Biochemist: Which surface does this 80-residue minibinder cover on its target, the lysozyme inhibitor LprI-like N-terminal domain-containing protein from Yersiniaceae?

The target is: MRMRIVALPLIFSAFFSTSPLAADKPESNCLQTAQNQAELNDCAAQTYKNADGEMNKSYKKVMDTLKSSPEKSKALLQAQRAWLKFRDADCAFLSSNSAGGSINAMNNALCLSERTTERTNSLNKIKKCDMGDPECQ

The starting binder is: SEEDKKVLRQIRIMLKAIAETQKEIAEAIESGLSGLAVQATQLMLQAIQELFQEYLTREENGEGGEESDKLVAKVQSFMN

Here is the predicted structure of the unmutated complex.
Amino acid sequence: MRMRIVALPLIFSAFFSTSPLAADKPESNCLQTAQNQAELNDCAAQTYKNADGEMNKSYKKVMDTLKSSPEKSKALLQAQRAWLKFRDADCAFLSSNSAGGSINAMNNALCLSERTTERTNSLNKIKKCDMGDPECQ
Amino acid sequence: SEEDKKVLRQIRIMLKAIAETQKEIAEAIESGLSGLAVQATQLMLQAIQELFQEYLTREENGEGGEESDKLVAKVQSFMN
């Protein structure tokens, strides 16, 4: 009965993100070293907290460049508030399949973190354009 | 025997953990949850599979008992 269990040890094709740059970038060390779900959840929460902090720094920098334009400042504030509500609702929905399980906190926090990093990139692109980058439209 | 029943129960626990983690991966991919969440759950699966392989090796060598029980508990700590 036990003879067949060792026949399938290597399914490395589970790594479908095959980009060499994505695979070479350091993952969060705590995701790789966690030894239980509680540690994974704590790691995910910290990853989100860090991403949220970076987004807030980028948002503040863009708002500083808009001080002379109250209309643009108001528009960015409204866009950011709407985006935060969407992010929270979207990640709650996307992680709803694991609701009630201990993995849900990890799933939700990592969704929030990934979306927040994407928003930071968008905010940084706005900052470049406001500084007169000719590649902006 | 009672020892055989224990080993079968422990194997069922390990196989259930693997199947549940594979299901979480598939659901995360299908829903578009996030690449980070998929990667984290794939790391969980790899860790569980390594613990199961160590368990099977110990049981084949007759080295079961308390150390095998600890391996099962480690797998279950990912499922809490």
């Amino acid at each position: 009965m036990r003879m067949r269990i060792v026949a399938l040890p290597l399914i490395f094709s589970a790594f479908f993100s095959t980009s060499p740059l994505a695979a070479d970038k350091p993952e969060s060390n705590c995701l790789q070293t966690a030894q239980n779900q509680a540690e994974l959840n704590d790691c995910a929460a910290q990853t989100y907290k860090n991403a949220d902090g970076e987004m807030n720094k980028s948002y503040k920098k863009v708002m500083d460049t808009l001080k002379s334009s109250p209309e643009k400042s108001k528009a960015l504030l409204q866009a950011q508030r709407a985006w935060l509500k969407f992010r929270d609702a979207d990640c709650a929905f996307l992680s709803s399949n694991s609701a009630g399980g201990s993995i849900n906190a990890m799933n939700n926090a990592l969704c929030l973190s990934e979306r927040t990093t994407e928003r930071t990139n968008s905010l940084n692109k706005i900052k470049k354009c406001d500084m007169g980058d000719p590649e902006c439209q | 025997s009672e020892e055989d029943k224990k080993v079968l129960r422990q194997i069922r626990i390990m196989l259930k953990a693997i199947a549940e983690t594979q299901k979480e991966i598939a659901e995360a991919i299908e829903s578009g949850l996030s690449g980070l969440a998929v990667q984290a759950t794939q790391l969980m699966l790899q860790a569980i599979q390594e613990l199961f392989q160590e368990y099977l090796t110990r049981e084949e060598n007759g080295e079961g008992g308390e150390e095998s029980d600890k391996l099962v508990a480690k797998v279950q700590s990912f499922m809490n």

Structural biologist: Mostly a helical surface, with target L31, L40, L94, I103, M106 and L110 among polar residues such as Q37 and E114. All structures and binding outcomes here are computed, not measured.

Biochemist: Is complex formation favoured or disfavoured by the binder replacements Q39M+L56K?

Structural biologist: Disfavoured, by prediction. In binder helix 2, Q39 has no persistent contact and L56 only grazes target I5. The variant cannot be placed reliably, and those sparse contacts don't explain why.

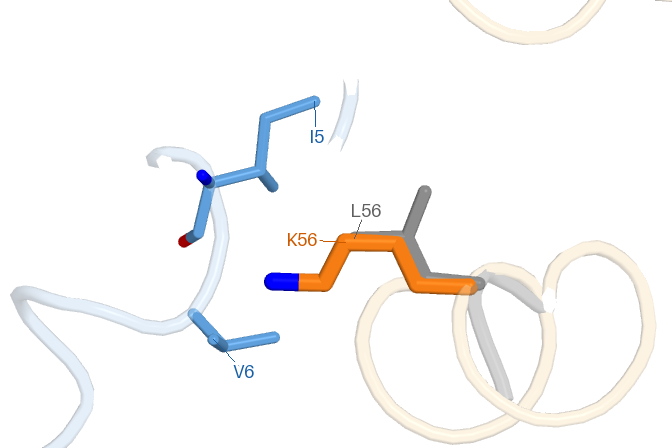
L56K near target I5 and V6, overlaid on the earlier pose, with the old side chain gray, the new orange and target residues blue. The close-ups each come from a single predicted structure, whose polar contacts are dashed; some don't hold up in repeat predictions, and the text doesn't count them.

Biochemist: Would the A37R variant be a stronger or weaker candidate?

Structural biologist: Weaker, the prediction suggests. Binder A37, in helix 2, rests against target L110. Arginine leaves the pose uncertain, perhaps because a long, charged side chain fits poorly against that leucine.

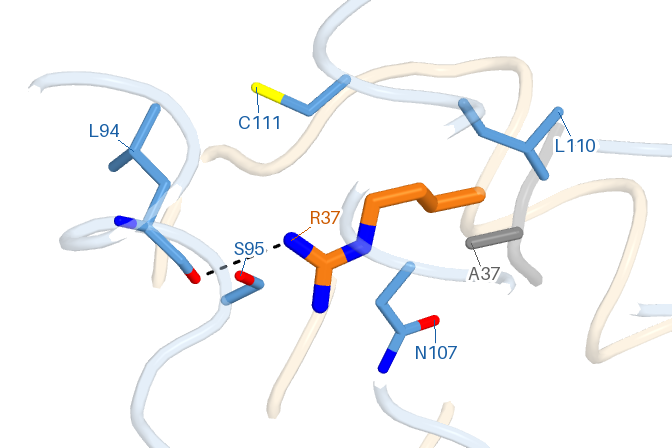
A37R with target L94, N107, L110 and C111.

Biochemist: Does L33F enhance binding?

Structural biologist: No, it reduces predicted binding. From a binder loop, L33 nestles among target L94, S95, N107 and C111. Phenylalanine yields no dependable pose; although also hydrophobic, its rigid ring may not suit that space.

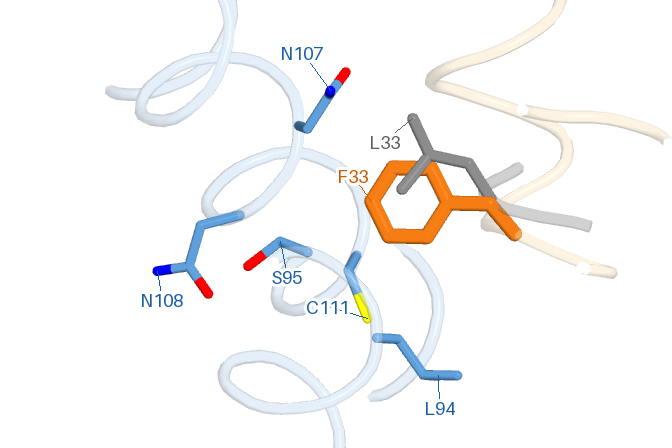
L33F with target L94, S95, N107 and C111.

Biochemist: Imagine changing only V7T. How would affinity compare?

Structural biologist: Predicted affinity is roughly unchanged. Neither valine nor the more polar threonine keeps a target contact from this spot in binder helix 1.

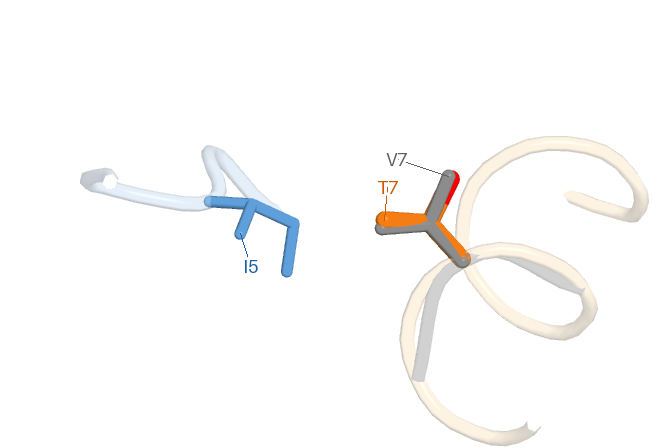
V7T near target I5, with the old binder overlaid on the new pose.

Biochemist: Consider E60I+F78I. Does it raise, lower or preserve binding?

Structural biologist: It lowers computed binding and leaves the pose unresolved. Binder E60, in helix 2, has no regular partner, whereas F78, in helix 3, lies against target Q35, N36 and L40. Losing that broad ring is a plausible cause, but the pair doesn't isolate it.

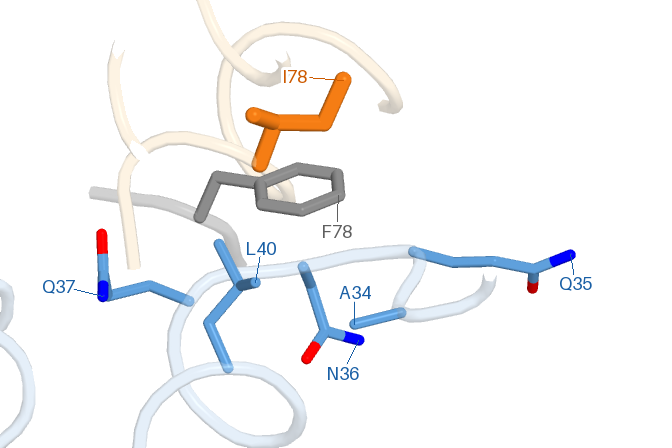
F78I with target Q35, N36, Q37 and L40.

Biochemist: Is complex formation favoured or disfavoured by T41I?

Structural biologist: Favoured in the model, so this variant becomes the incumbent, the design that replacements now build on. Binder T41, in helix 2, only brushes target I103, M106 and N107. Isoleucine settles against I103, and binder L36 gains a backbone hydrogen bond to target E114. Trading a hydroxyl for more hydrocarbon probably suits this greasy patch.

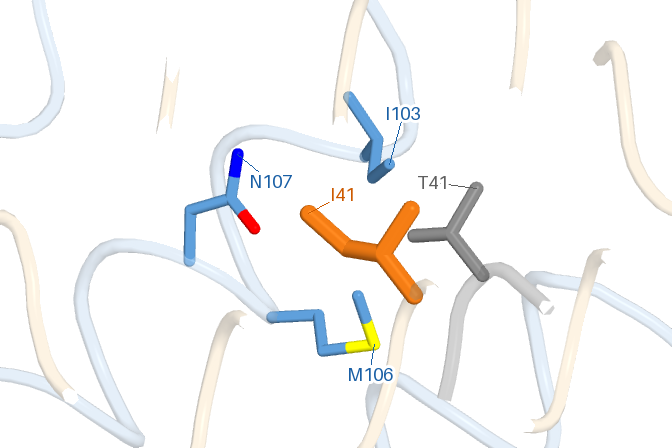
T41I with target I103, M106 and N107.

Biochemist: Would A37M make a stronger or weaker candidate?

Structural biologist: Far weaker, by prediction. Binder A37 now sits lightly against target N107 and L110, and methionine gives no trustworthy pose. Since both charged arginine and nonpolar methionine lose here, I suspect size is the problem.

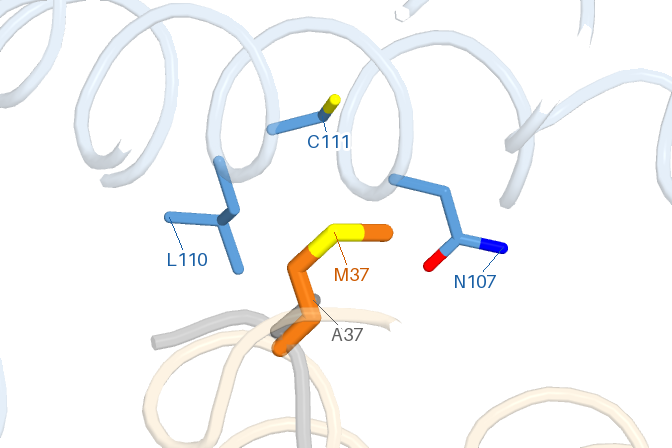
A37M with target N107, L110 and C111.

Biochemist: Does S31L enhance binding?

Structural biologist: No, it sharply reduces modelled binding. Binder S31, in helix 1, skims target L94 and N97. Leucine might crowd that edge, though the variant's placement is too uncertain to tell.

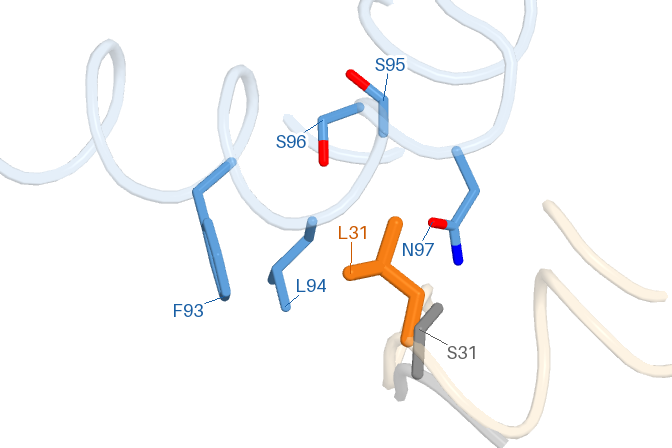
S31L near target L94, S95 and N97, overlaid on the earlier pose.

Biochemist: Imagine the incumbent with just Q53H+F78Y. How would affinity compare?

Structural biologist: Much lower affinity is predicted, with no reliable pose. Binder Q53, in helix 2, hydrogen-bonds to target S13, while binder F78 meets target Q35, N36 and L40. Histidine might disrupt the bond, or tyrosine's hydroxyl might disturb the packing; their effects can't be separated.

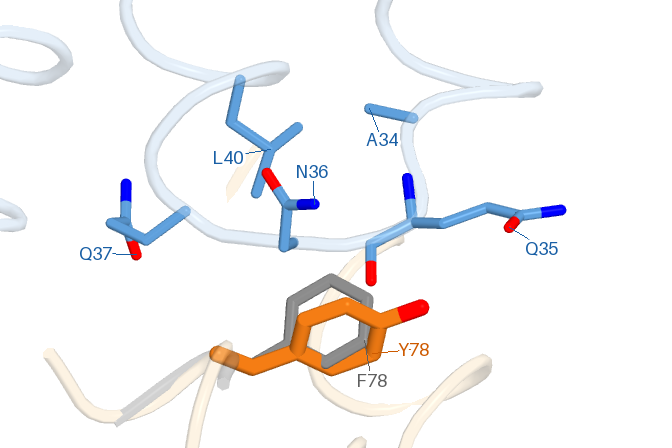
F78Y near target Q35, N36 and L40, overlaid on the earlier pose.

Biochemist: Consider L56Q+S77I. Does it raise, lower or preserve binding?

Structural biologist: It greatly lowers expected binding, and the complex becomes uncertain. Binder L56 leans on target P9, and binder S77, in helix 3, hydrogen-bonds backbone to backbone with target Q37. Polar glutamine could weaken the first contact, or branched isoleucine could distort the second.

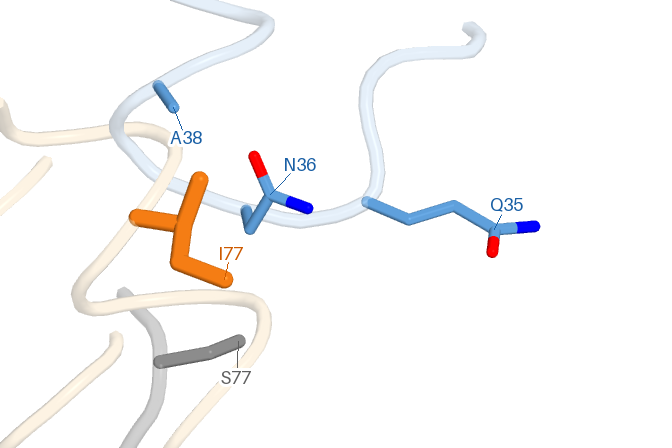
S77I near target Q35, N36 and A38, overlaid on the earlier pose.

Biochemist: Is complex formation favoured or disfavoured by M44K?

Structural biologist: Strongly favoured in the prediction, and it joins T41I in the incumbent. Binder M44, in helix 2, lies against target L40 and I103. Lysine gives up I103, keeps L40 and hydrogen-bonds to target Q37. Its hydrocarbon stem and charged tip appear to suit this boundary between nonpolar and polar surface. Binder S31 also gains a hydrogen bond to the backbone of target L94.

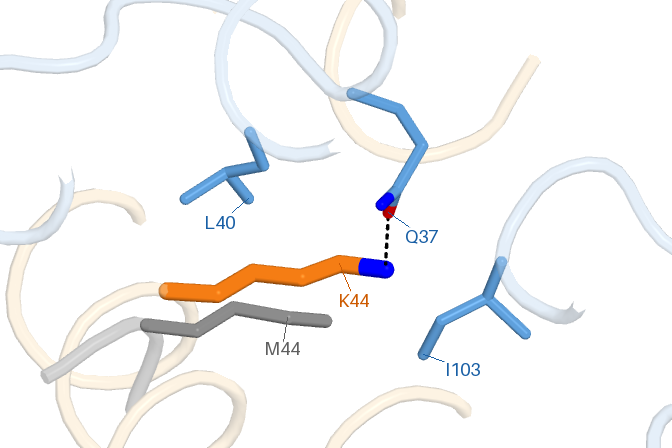
M44K with target Q37, L40 and I103.

Biochemist: Would L43Y be a stronger or weaker candidate?

Structural biologist: Neither; it is predicted to be about equivalent, so the incumbent stays. Both side chains reach from binder helix 2 to target L31 and Q32. Tyrosine adds a hydrogen bond to Q32, which may merely replace one with water.

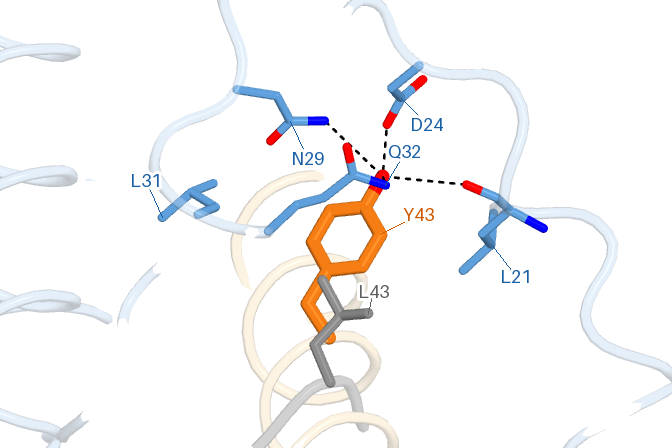
L43Y with target N29, L31 and Q32.

Biochemist: Does S31T enhance binding?

Structural biologist: No, computed binding is essentially unaltered, and serine stays. Threonine loses the bond to target L94's backbone and only grazes L94 and N97. Binder L33 gains contact with target C111 while binder S34 loses its hydrogen bond to target E114, so the changes may offset each other.

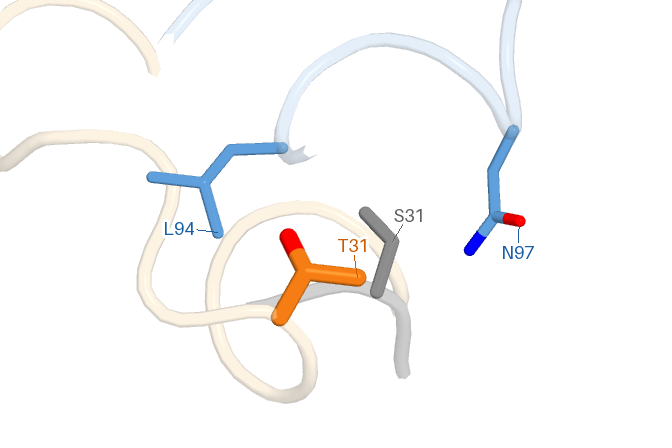
S31T with target L94 and N97.

Biochemist: Imagine a version differing only by E24D. How would affinity compare?

Structural biologist: Comparable, as modelled, so the incumbent stands. The shorter acid still reaches target I103 from binder helix 1. Binder L36 loses its backbone hydrogen bond to target E114 at no evident cost.

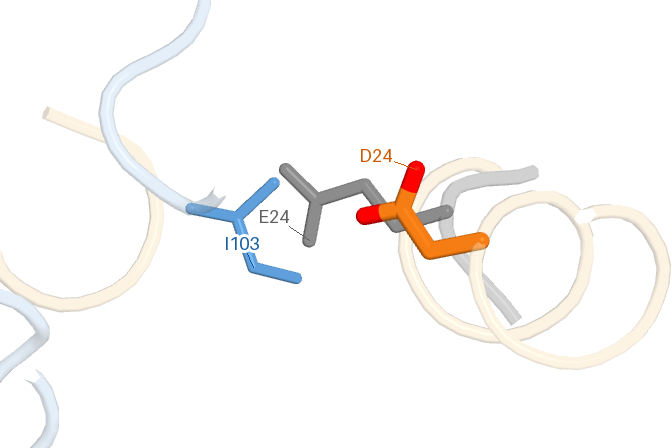
E24D with target I103.

Biochemist: Consider E3D. Does it raise, lower or preserve binding?

Structural biologist: It preserves predicted binding and isn't carried forward. Binder E3, in helix 1, has only a glancing contact with target R2, so shortening it probably sacrifices little. Aspartate has no lasting partner, and the bond from binder L36 to target E114 again disappears.

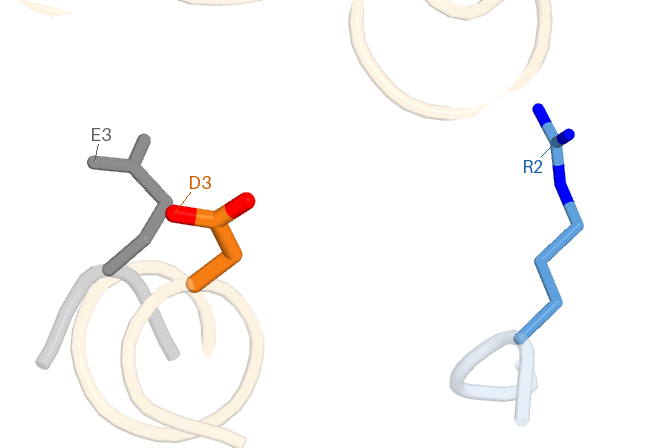
E3D with target R2.

Biochemist: Is complex formation favoured or disfavoured by G32N+E59Q?

Structural biologist: Favoured, by prediction, and both enter the incumbent. In the binder loop, G32 just brushes target L94, whereas N32 hydrogen-bonds through its backbone to target R115. In binder helix 2, E59Q exchanges a salt bridge with target R2 for faint contact with target M1. Binder L33 and I41 gain packing against target C111 and M106 respectively, while binder S34 loses its bond to target E114. The loop may sit better, but neither replacement can take sole credit.

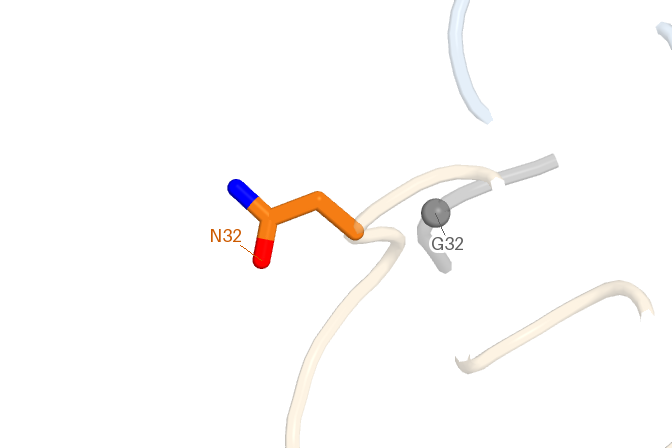
G32N, with no target residue near enough to be drawn.

Biochemist: Would Q49I be a stronger or weaker candidate?

Structural biologist: Neither; it seems equivalent in the model and isn't kept. Binder Q49, in helix 2, skims target L10 and S13, and isoleucine holds no consistent contact. Although the pose moves, those light contacts appear dispensable.

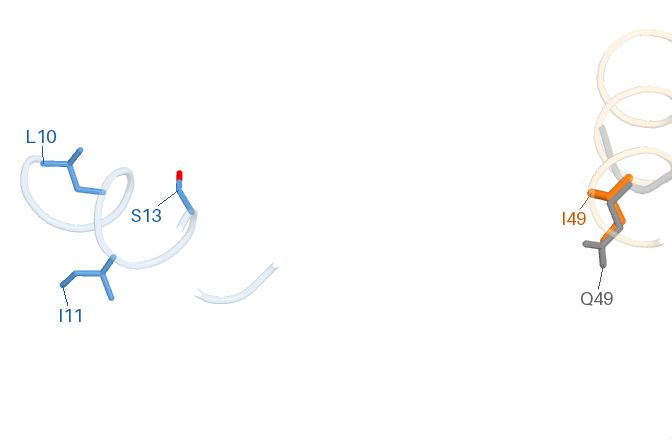
Q49I with target L10, I11 and S13.

Biochemist: Does F78D enhance binding?

Structural biologist: No, predicted binding falls steeply. The ring's packing against target Q35, N36 and L40 gives way to a backbone hydrogen bond with target Q37, and the binder shifts. Binder K74, M79 and N80 gain hydrogen bonds, but binder L36 and S77 lose theirs to target E114 and Q35, and binder L43 leaves target L31. A small, charged side chain apparently cannot stand in for the ring, even with new bonds nearby.

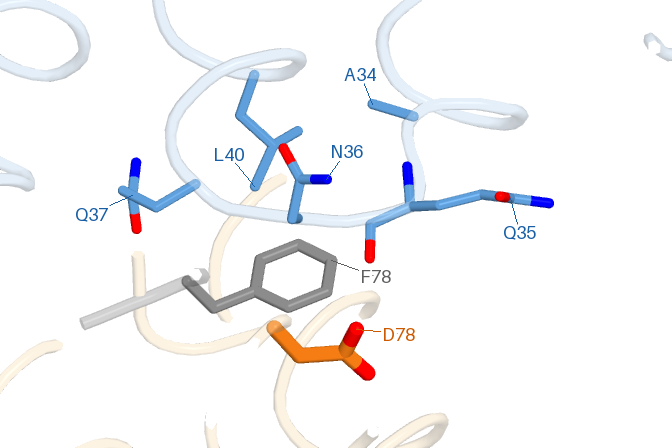
F78D with target Q35, N36, Q37 and L40.

Biochemist: Which design is best overall?

Structural biologist: The one carrying G32N+T41I+M44K+E59Q, predicted to bind far better than the start, with a confidently modelled interface.

Its sequence is: SEEDKKVLRQIRIMLKAIAETQKEIAEAIESNLSGLAVQAIQLKLQAIQELFQEYLTRQENGEGGEESDKLVAKVQSFMN

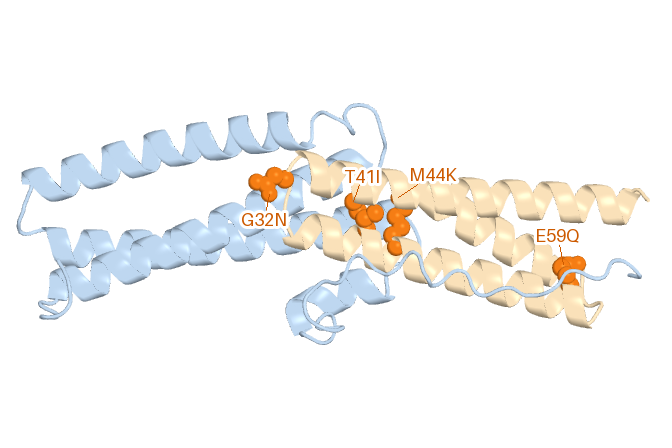
The whole final complex, target pale blue and binder pale orange, with side chains that differ from the start as orange spheres.

Biochemist: So what does this target want from a binder?

Structural biologist: The predictions favour hydrophobic isoleucine at binder position 41, against target I103 and M106, and lysine at binder 44, spanning target L40 and Q37. They favour keeping leucine at binder 33, in a stretch whose backbone bonds to target E114 and R115, and they support G32N+E59Q as a pair. Binder 37 seems to need a small side chain, 31 a small polar one, and 78 phenylalanine, although only F78D tests that position alone.

They argue against long side chains at binder 37, leucine at 31, phenylalanine at 33 and aspartate at 78. An added hydrogen bond does not by itself improve predicted binding, particularly when packing is lost with it.